A binder for this site on a bacterial LysM domain-containing protein faced a problem of mixed chemistry. Tryptophan, tyrosine and leucine side chains lay among charged groups and exposed backbone, spread over short helices and loops. Covering the nonpolar surfaces could be favorable, but any polar neighbor stripped of water along the way would need a new partner.

The target had the sequence: MIQEYQTKEAELQAKIQDVQKVVDGLNADVKDLQGKIDAVSKELEDCQATLEKISKYVVKPGDWLSKLAEYDEVYGHGNYRRWKEIYKANTDLIKNPDLILPGWELKIPRP

The starting design, a helical minibinder of 68 residues, had the sequence: SEEDFRRFMRRLDAMARYMRRELDAEAEAAGEGSEEEEDEEQYRINGIIQQAVGREYERFLEEMRRRR

Structure prediction before any mutation:
Amino acid sequence: MIQEYQTKEAELQAKIQDVQKVVDGLNADVKDLQGKIDAVSKELEDCQATLEKISKYVVKPGDWLSKLAEYDEVYGHGNYRRWKEIYKANTDLIKNPDLILPGWELKIPRP
Amino acid sequence: SEEDFRRFMRRLDAMARYMRRELDAEAEAAGEGSEEEEDEEQYRINGIIQQAVGREYERFLEEMRRRR
Repeated sequence: MIQEYQTKEAELQAKIQDVQKVVDGLNADVKDLQGKIDAVSKELEDCQATLEKISKYVVKPGDWLSKLAEYDEVYGHGNYRRWKEIYKANTDLIKNPDLILPGWELKIPRP
Repeated sequence: SEEDFRRFMRRLDAMARYMRRELDAEAEAAGEGSEEEEDEEQYRINGIIQQAVGREYERFLEEMRRRR
């Protein structure tokens, strides 16, 4: 009677240890995945910040829409036709596409 | 002042629209080409208008600085 209960207790304690090992492994996996999620989240934040910086252009003296569309920091050489994309993105500021002034901050649409 | 700027912007817009109308009419009378040639002409016209706009803007800034 007592010996039988002691044997069952030892078997249950062994099962508890086995479950604990599984739980410990799962907890380690969760921690590893959380670390990977944090790393990917950081990369996404950095990409979004970079995209935000290149998505704006401040008008300078001597600029006009089709000219600035060709600038290296905007769309590059041969892209003067893309001024229409800039105009459409900035209709809140640009009422006449032939009229932009130095100091205006334009949204630059990016793919 | 803000009212001076608004009045200036209206004049500038009117000038730009007038120039666009005249230059578009001149380009149309000079003949028509491919879609690429039309786009190049629009680039040229935009540049002419914006250079005139830039000159008027600088004059406005000088006038505002010299006021009083």

All structures and all effects on binding described here were computed with a model, and none was measured.

The starting design met the target with two helices. On the first, binder M9 and L12 rested against target L99, with M9 also reaching L101, while binder D13 and R17 met target N96 and binder R20 paired with target D98. The second ran from binder D39, beside target Y80 and R81, past target W64 to binder Y57, which lay against target L101 and P102. Each step made one mutation in the template, meaning the best design up to that point, and was judged against it.

The first step was A16->P, in the binder's first helix, where the alanine only grazed target N96 and D98. The mutation was predicted to be deleterious. Proline stayed in marginal contact with both residues and with target L99, but the hydrogen bond from binder D13 to target N96 disappeared. Because proline lacks the amide hydrogen used in helical hydrogen bonding, it probably disturbed this part of the helix.

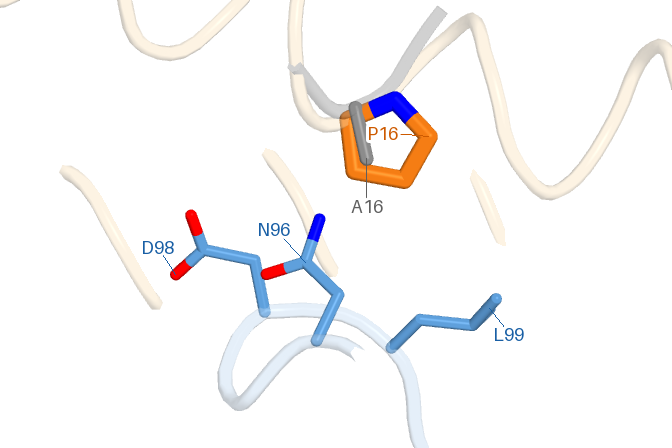
Binder A16->P beside target N96, D98 and L99, with the old side chain in gray, the new one in orange and target residues in blue. In every panel, a dashed line is a polar contact in that particular model; the text follows the consensus of the predictions, so the two can differ.

D13->N replaced the binder aspartate that hydrogen-bonded to target N96 with the corresponding amide. The variant came out level with the template in the prediction and was not retained. Asparagine preserved the hydrogen bond and also leaned on target L99, which suggested that a negative charge was unnecessary here.

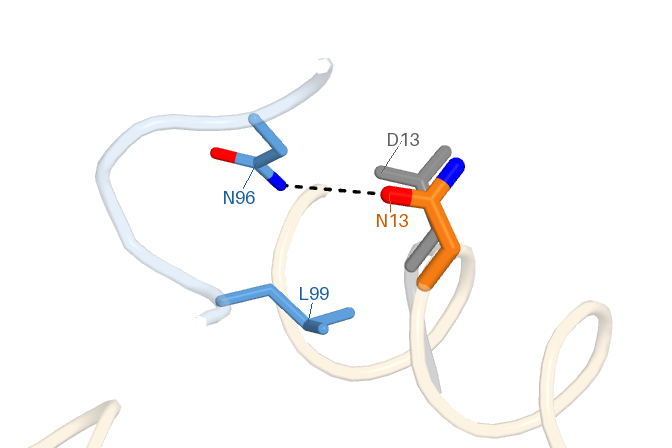
Binder D13->N with target N96 and L99.

Binder R20 formed a salt bridge with target D98, and R20->Q put a shorter, uncharged side chain in its place. This design came out behind in the prediction. Glutamine scarcely reached the aspartate, so the likely cost was the loss of an ion pair with nothing to compensate for it.

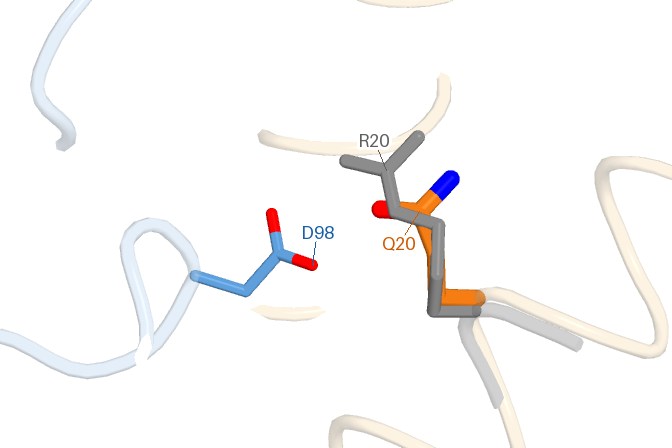
Binder R20->Q next to target D98.

In the second helix, N46->Q added a methylene group to a binder residue that lay against target W64 and hydrogen-bonded to target D98. The mutation was predicted to be strongly beneficial, and the variant became the template. Glutamine gave up the bond to D98 but stayed on W64, reached target W83, and hydrogen-bonded to both the backbone and the side chain of target S66. The extra length apparently brought the amide to polar partners that asparagine could not reach, while aromatic rings flanked the side chain.

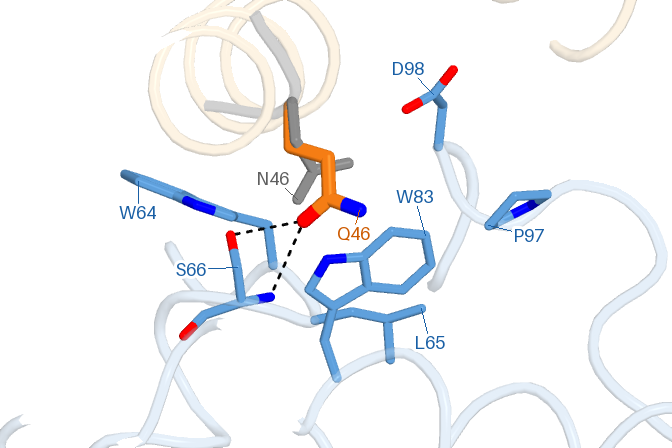
Binder N46->Q among target W64, S66, W83 and D98.

The neighboring binder residue, G47, made only glancing contact with target W64 before the mutation G47->V. The prediction placed this variant far behind the template. Valine itself pressed against W64, but binder Y43 lost its contacts with target W64 and K67, and binder Q50 traded a hydrogen bond to the backbone of target I100 for one to that of D98. Glycine probably left room for the tryptophan, and a branched side chain in that space unsettled the surrounding contacts.

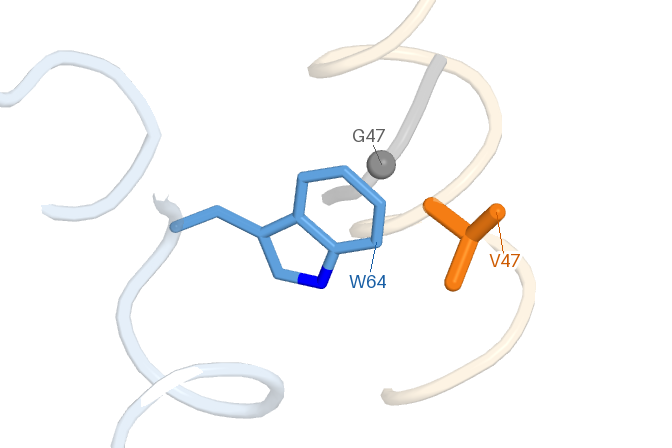
Binder G47->V beside target W64.

Q46->L exchanged the binder amide that bonded to target S66, and touched W64 and W83, for a hydrocarbon of similar size. It was predicted to be strongly deleterious. Leucine contacted both tryptophans and target D98 but could form no side-chain hydrogen bonds. Since the aromatic contacts survived, the value of glutamine seemed to lie mainly in its pairing with S66.

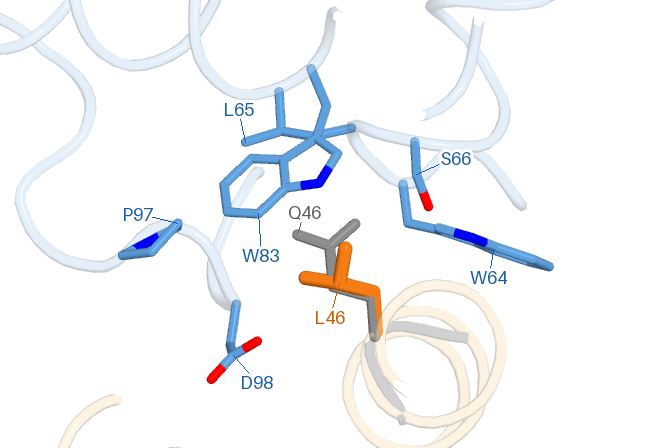
Binder Q46->L among target W64, S66, W83 and D98.

With E40->L, a binder glutamate that just brushed target Y80 became nonpolar. The predicted effect was neutral, and the template was unchanged. Leucine settled against the tyrosine, and binder Y43 gained a backbone hydrogen bond to target W64. These additions may have been too exposed or too weak to matter.

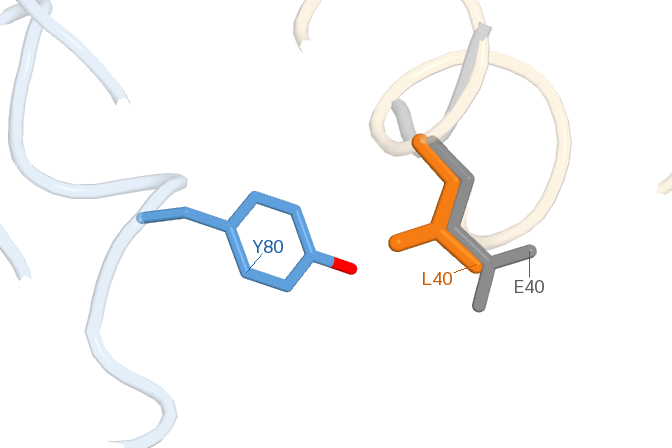
Binder E40->L next to target Y80.

R20->T placed a small hydroxyl-bearing residue at the binder position that had been salt-bridged to target D98. The variant fell behind in the prediction. Threonine hydrogen-bonded to D98, binder D39 gained a salt bridge to target K84, and binder Q42 met target W83, while binder Q50 lost its hold on target I100. A neutral hydrogen bond apparently did not replace what the long, charged arginine supplied, although the scattered shifts made the cause uncertain.

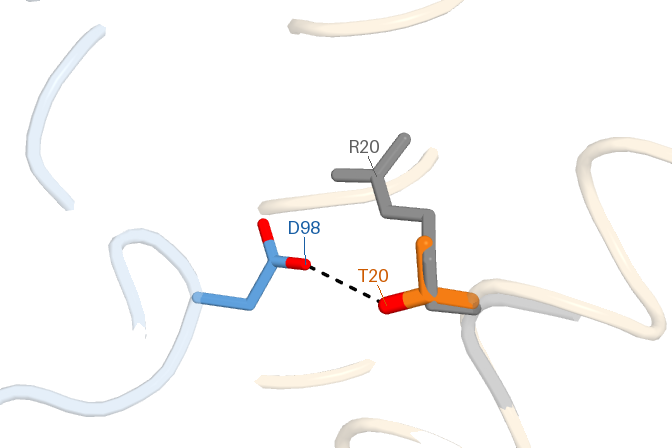
Binder R20->T with target D98.

Binder D39 lay against target Y80 and R81 and formed a salt bridge with the latter, and D39->K reversed its charge. This was predicted to be deleterious. Lysine still touched R81 but no longer rested on Y80, and it set a positive charge close to the arginine. Repulsion between the two was the most plausible explanation.

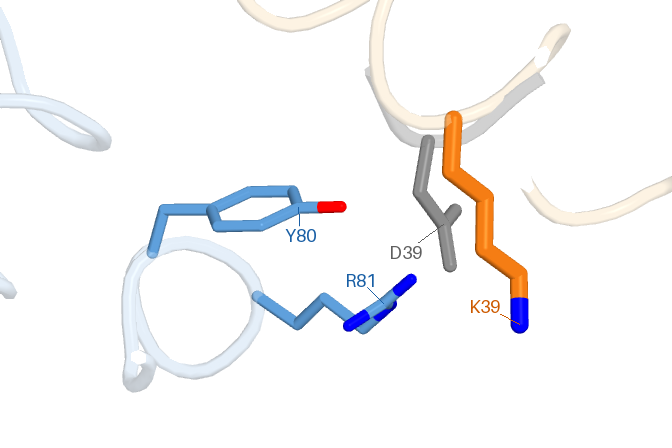
Binder D39->K beside target Y80 and R81.

R20->Y substituted an aromatic ring for the binder arginine paired with target D98. In the prediction the variant drew level with the template, which kept its arginine. Tyrosine made little contact with D98, and binder Q50 shifted its packing from target I100 to D63. The salt bridge was therefore not indispensable. A large side chain may have compensated in a way that glutamine and threonine could not, but the contacts did not show how.

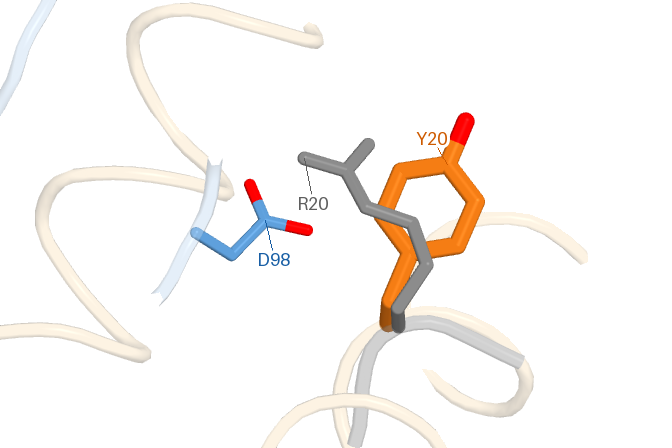
Binder R20->Y next to target D98.

E40->V introduced a short, branched side chain where the binder glutamate skimmed target Y80. It was predicted to be neutral and was not carried forward. Valine also barely reached the ring. Binder Y43 and Q50 gained hydrogen bonds to target W64 and D63, respectively, while binder D39 came off target Y80 and Q50 no longer packed against target I100. Together with the leucine variant, this suggested a tolerant position at the rim of the interface.

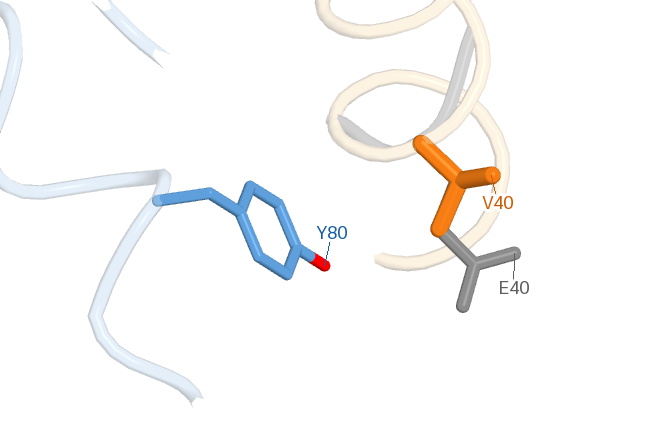
Binder E40->V with target Y80.

Binder I49 rested against target D98, and I49->V shortened it by one carbon. The design came out behind in the prediction. Valine maintained the contact with D98, but binder M9 lost its contact with target L99. The larger isoleucine may have helped seat both helices against this target loop, though that link was indirect.

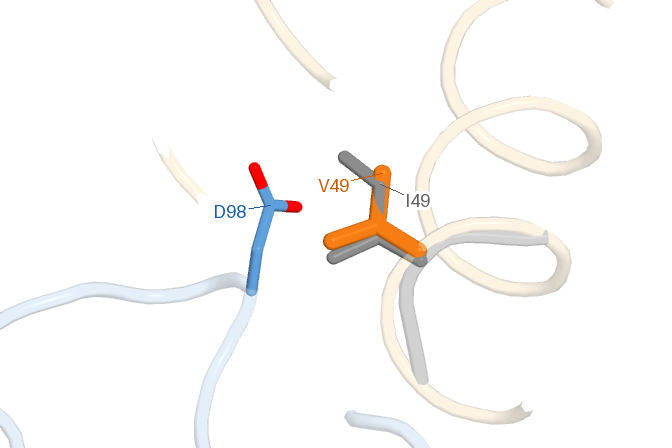
Binder I49->V beside target D98.

D39->Y put an uncharged ring in place of the binder carboxylate that touched target Y80 and paired with R81. The mutation was predicted to be neutral, so aspartate stayed. Tyrosine lay against both target residues without a salt bridge. Ring packing could have offset the lost attraction, and the contrast with lysine suggested that avoiding a positive charge mattered more than keeping a negative one.

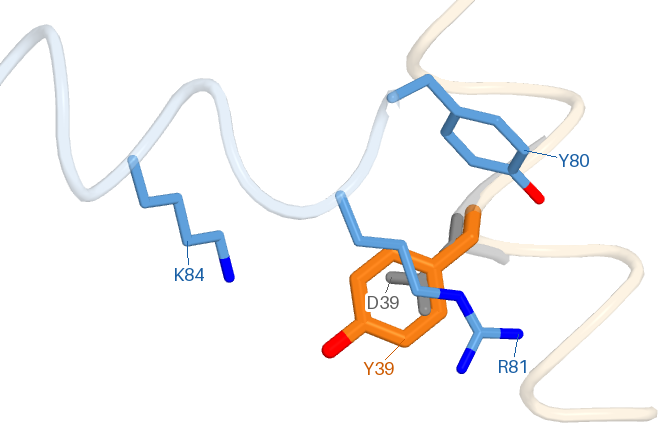
Binder D39->Y with target Y80, R81 and K84.

In the template, binder Q50 contacted target W64 and I100 and hydrogen-bonded to the I100 backbone. Shortening it through Q50->N was predicted to be deleterious. Asparagine retained the hydrogen bond and the tryptophan contact but no longer packed against I100, and binder M9 again parted from target L99. The amide alone seemed insufficient, with the longer side chain probably providing a closer fit.

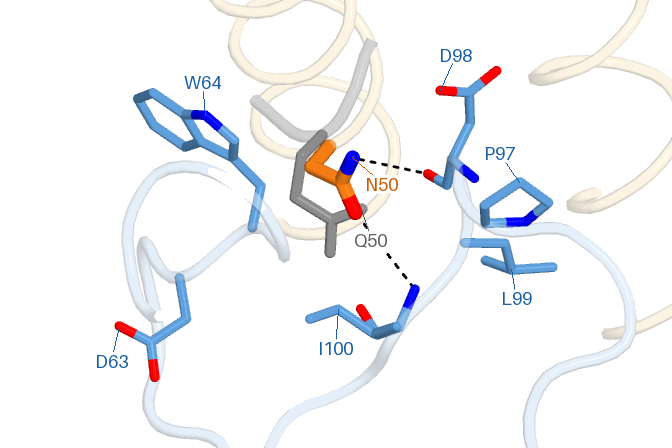
Binder Q50->N among target W64, D98, L99 and I100.

E36->F placed a large hydrophobic group where a binder glutamate had only fleeting contact with target Y80 and R81. The variant came out neither ahead nor behind in the prediction and was set aside. Phenylalanine lay against R81, but a contact so near the edge of the site presumably added little.

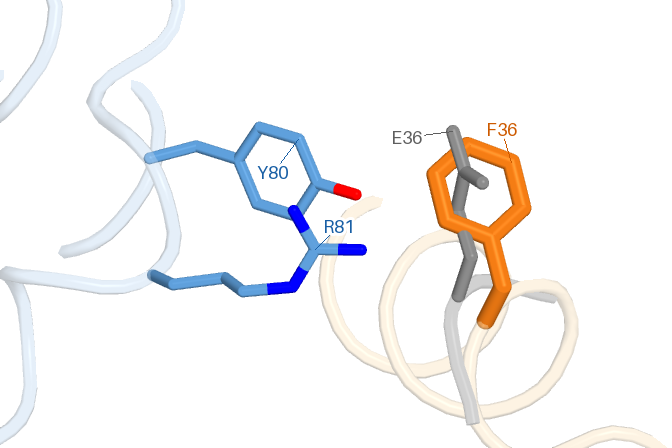
Binder E36->F next to target Y80 and R81.

Binder Q42 had no consistent contact with the target, and Q42->E changed its amide to a carboxylate. This variant came out ahead in the prediction and became the template, now carrying both E42 and Q46. Glutamate rested against target W83, despite approaching the like charge of target D98. Binder Q50 meanwhile left target I100, losing that hydrogen bond, and met target G62. The tryptophan contact or the broader adjustment may have outweighed the repulsion, but the contacts did not explain why a negative charge was preferred.

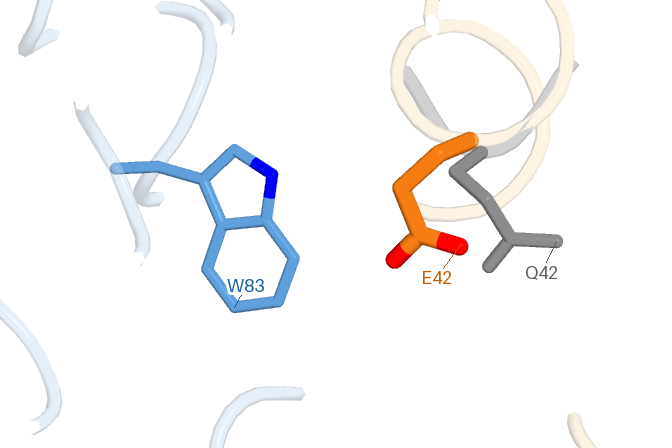
Binder Q42->E beside target W83.

In the first helix, L12->V reduced the size of a binder side chain lying on target L99. The predicted effect was neutral, and leucine was kept. Valine still reached L99, while binder M9 gained a contact with target W104 and binder Q50 lost its contact with target G62. A smaller aliphatic residue appeared adequate for this patch.

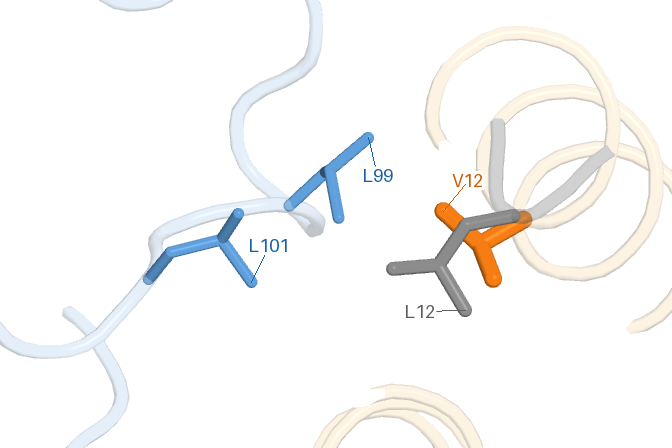
Binder L12->V with target L99 and L101.

Q46->V altered the binder glutamine that, in this template, touched target W64 and bonded to the backbone and side chain of target S66. The variant came out far behind in the prediction. Valine kept only the W64 contact. Binder E42 moved away from target W83 and D98, and binder D39 lost its packing against target R81. New contacts from binder M9 to target W104 and from D39 to target Y80 did not compensate. As with leucine, the missing hydrogen bonds to S66 were the likeliest cause.

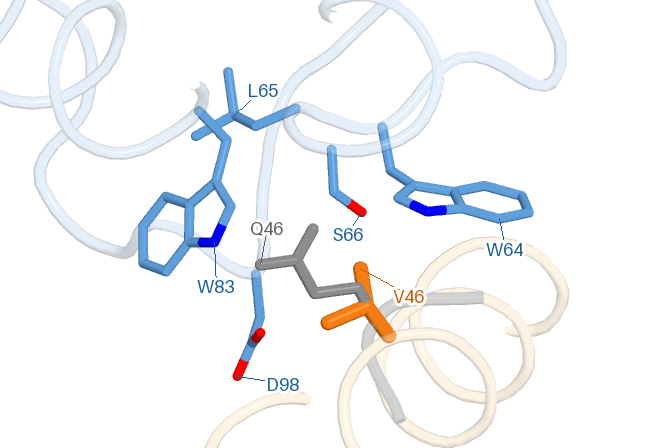
Binder Q46->V among target W64, S66, W83 and D98.

Y18->R changed a tyrosine in the binder's first helix that had no persistent partner on the target. It was predicted to be neutral and was not adopted. Arginine likewise found no partner, as would be expected of a position outside the interface.

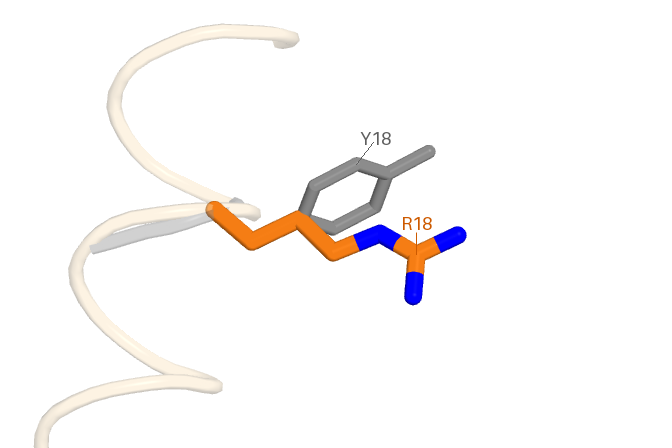
Binder Y18->R, with no target residue near enough to be drawn.

The best design of the series thus combined N46->Q and Q42->E. It came out far ahead of the starting design in the prediction, and its interface was modelled with confidence.

Its sequence was: SEEDFRRFMRRLDAMARYMRRELDAEAEAAGEGSEEEEDEEEYRIQGIIQQAVGREYERFLEEMRRRR

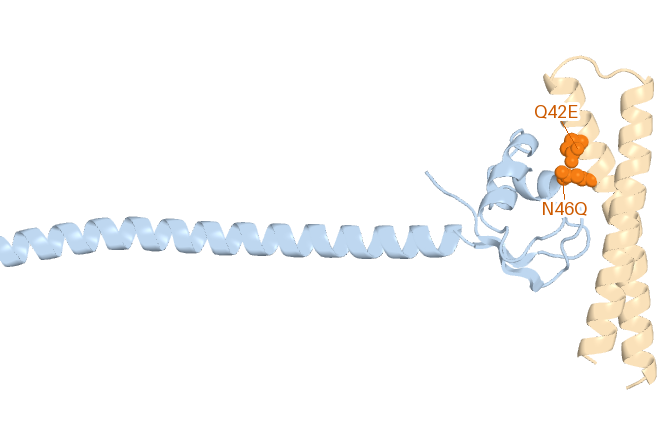
The whole final complex, with the target in pale blue, the binder in pale orange and the side chains that differ from the start as orange spheres.

Above all, the predictions favored glutamine at binder position 46, where it could lie against target W64 while hydrogen-bonding to target S66. A shorter amide and both nonpolar replacements fared much worse. Around it they favored glycine over valine at binder position 47, glutamate at 42 beside target W83, and the full length of isoleucine at 49 and glutamine at 50. Binder M9, L12, V53 and Y57 covered the nonpolar patch of target L99, L101 and P102, and binder Y43 spanned target W64 and Y80, although of these only L12 was varied.

The predicted requirements were looser toward the edges. Binder position 20 accepted arginine or tyrosine near target D98, position 39 accepted aspartate or tyrosine near target R81, and the mutations at binder positions 12, 13, 18, 36 and 40 made little difference. The predictions argued against proline at binder position 16, glutamine or threonine at 20 and a positive charge facing target R81, and most strongly against crowding target W64 or leaving target S66 without its hydrogen-bonding partner.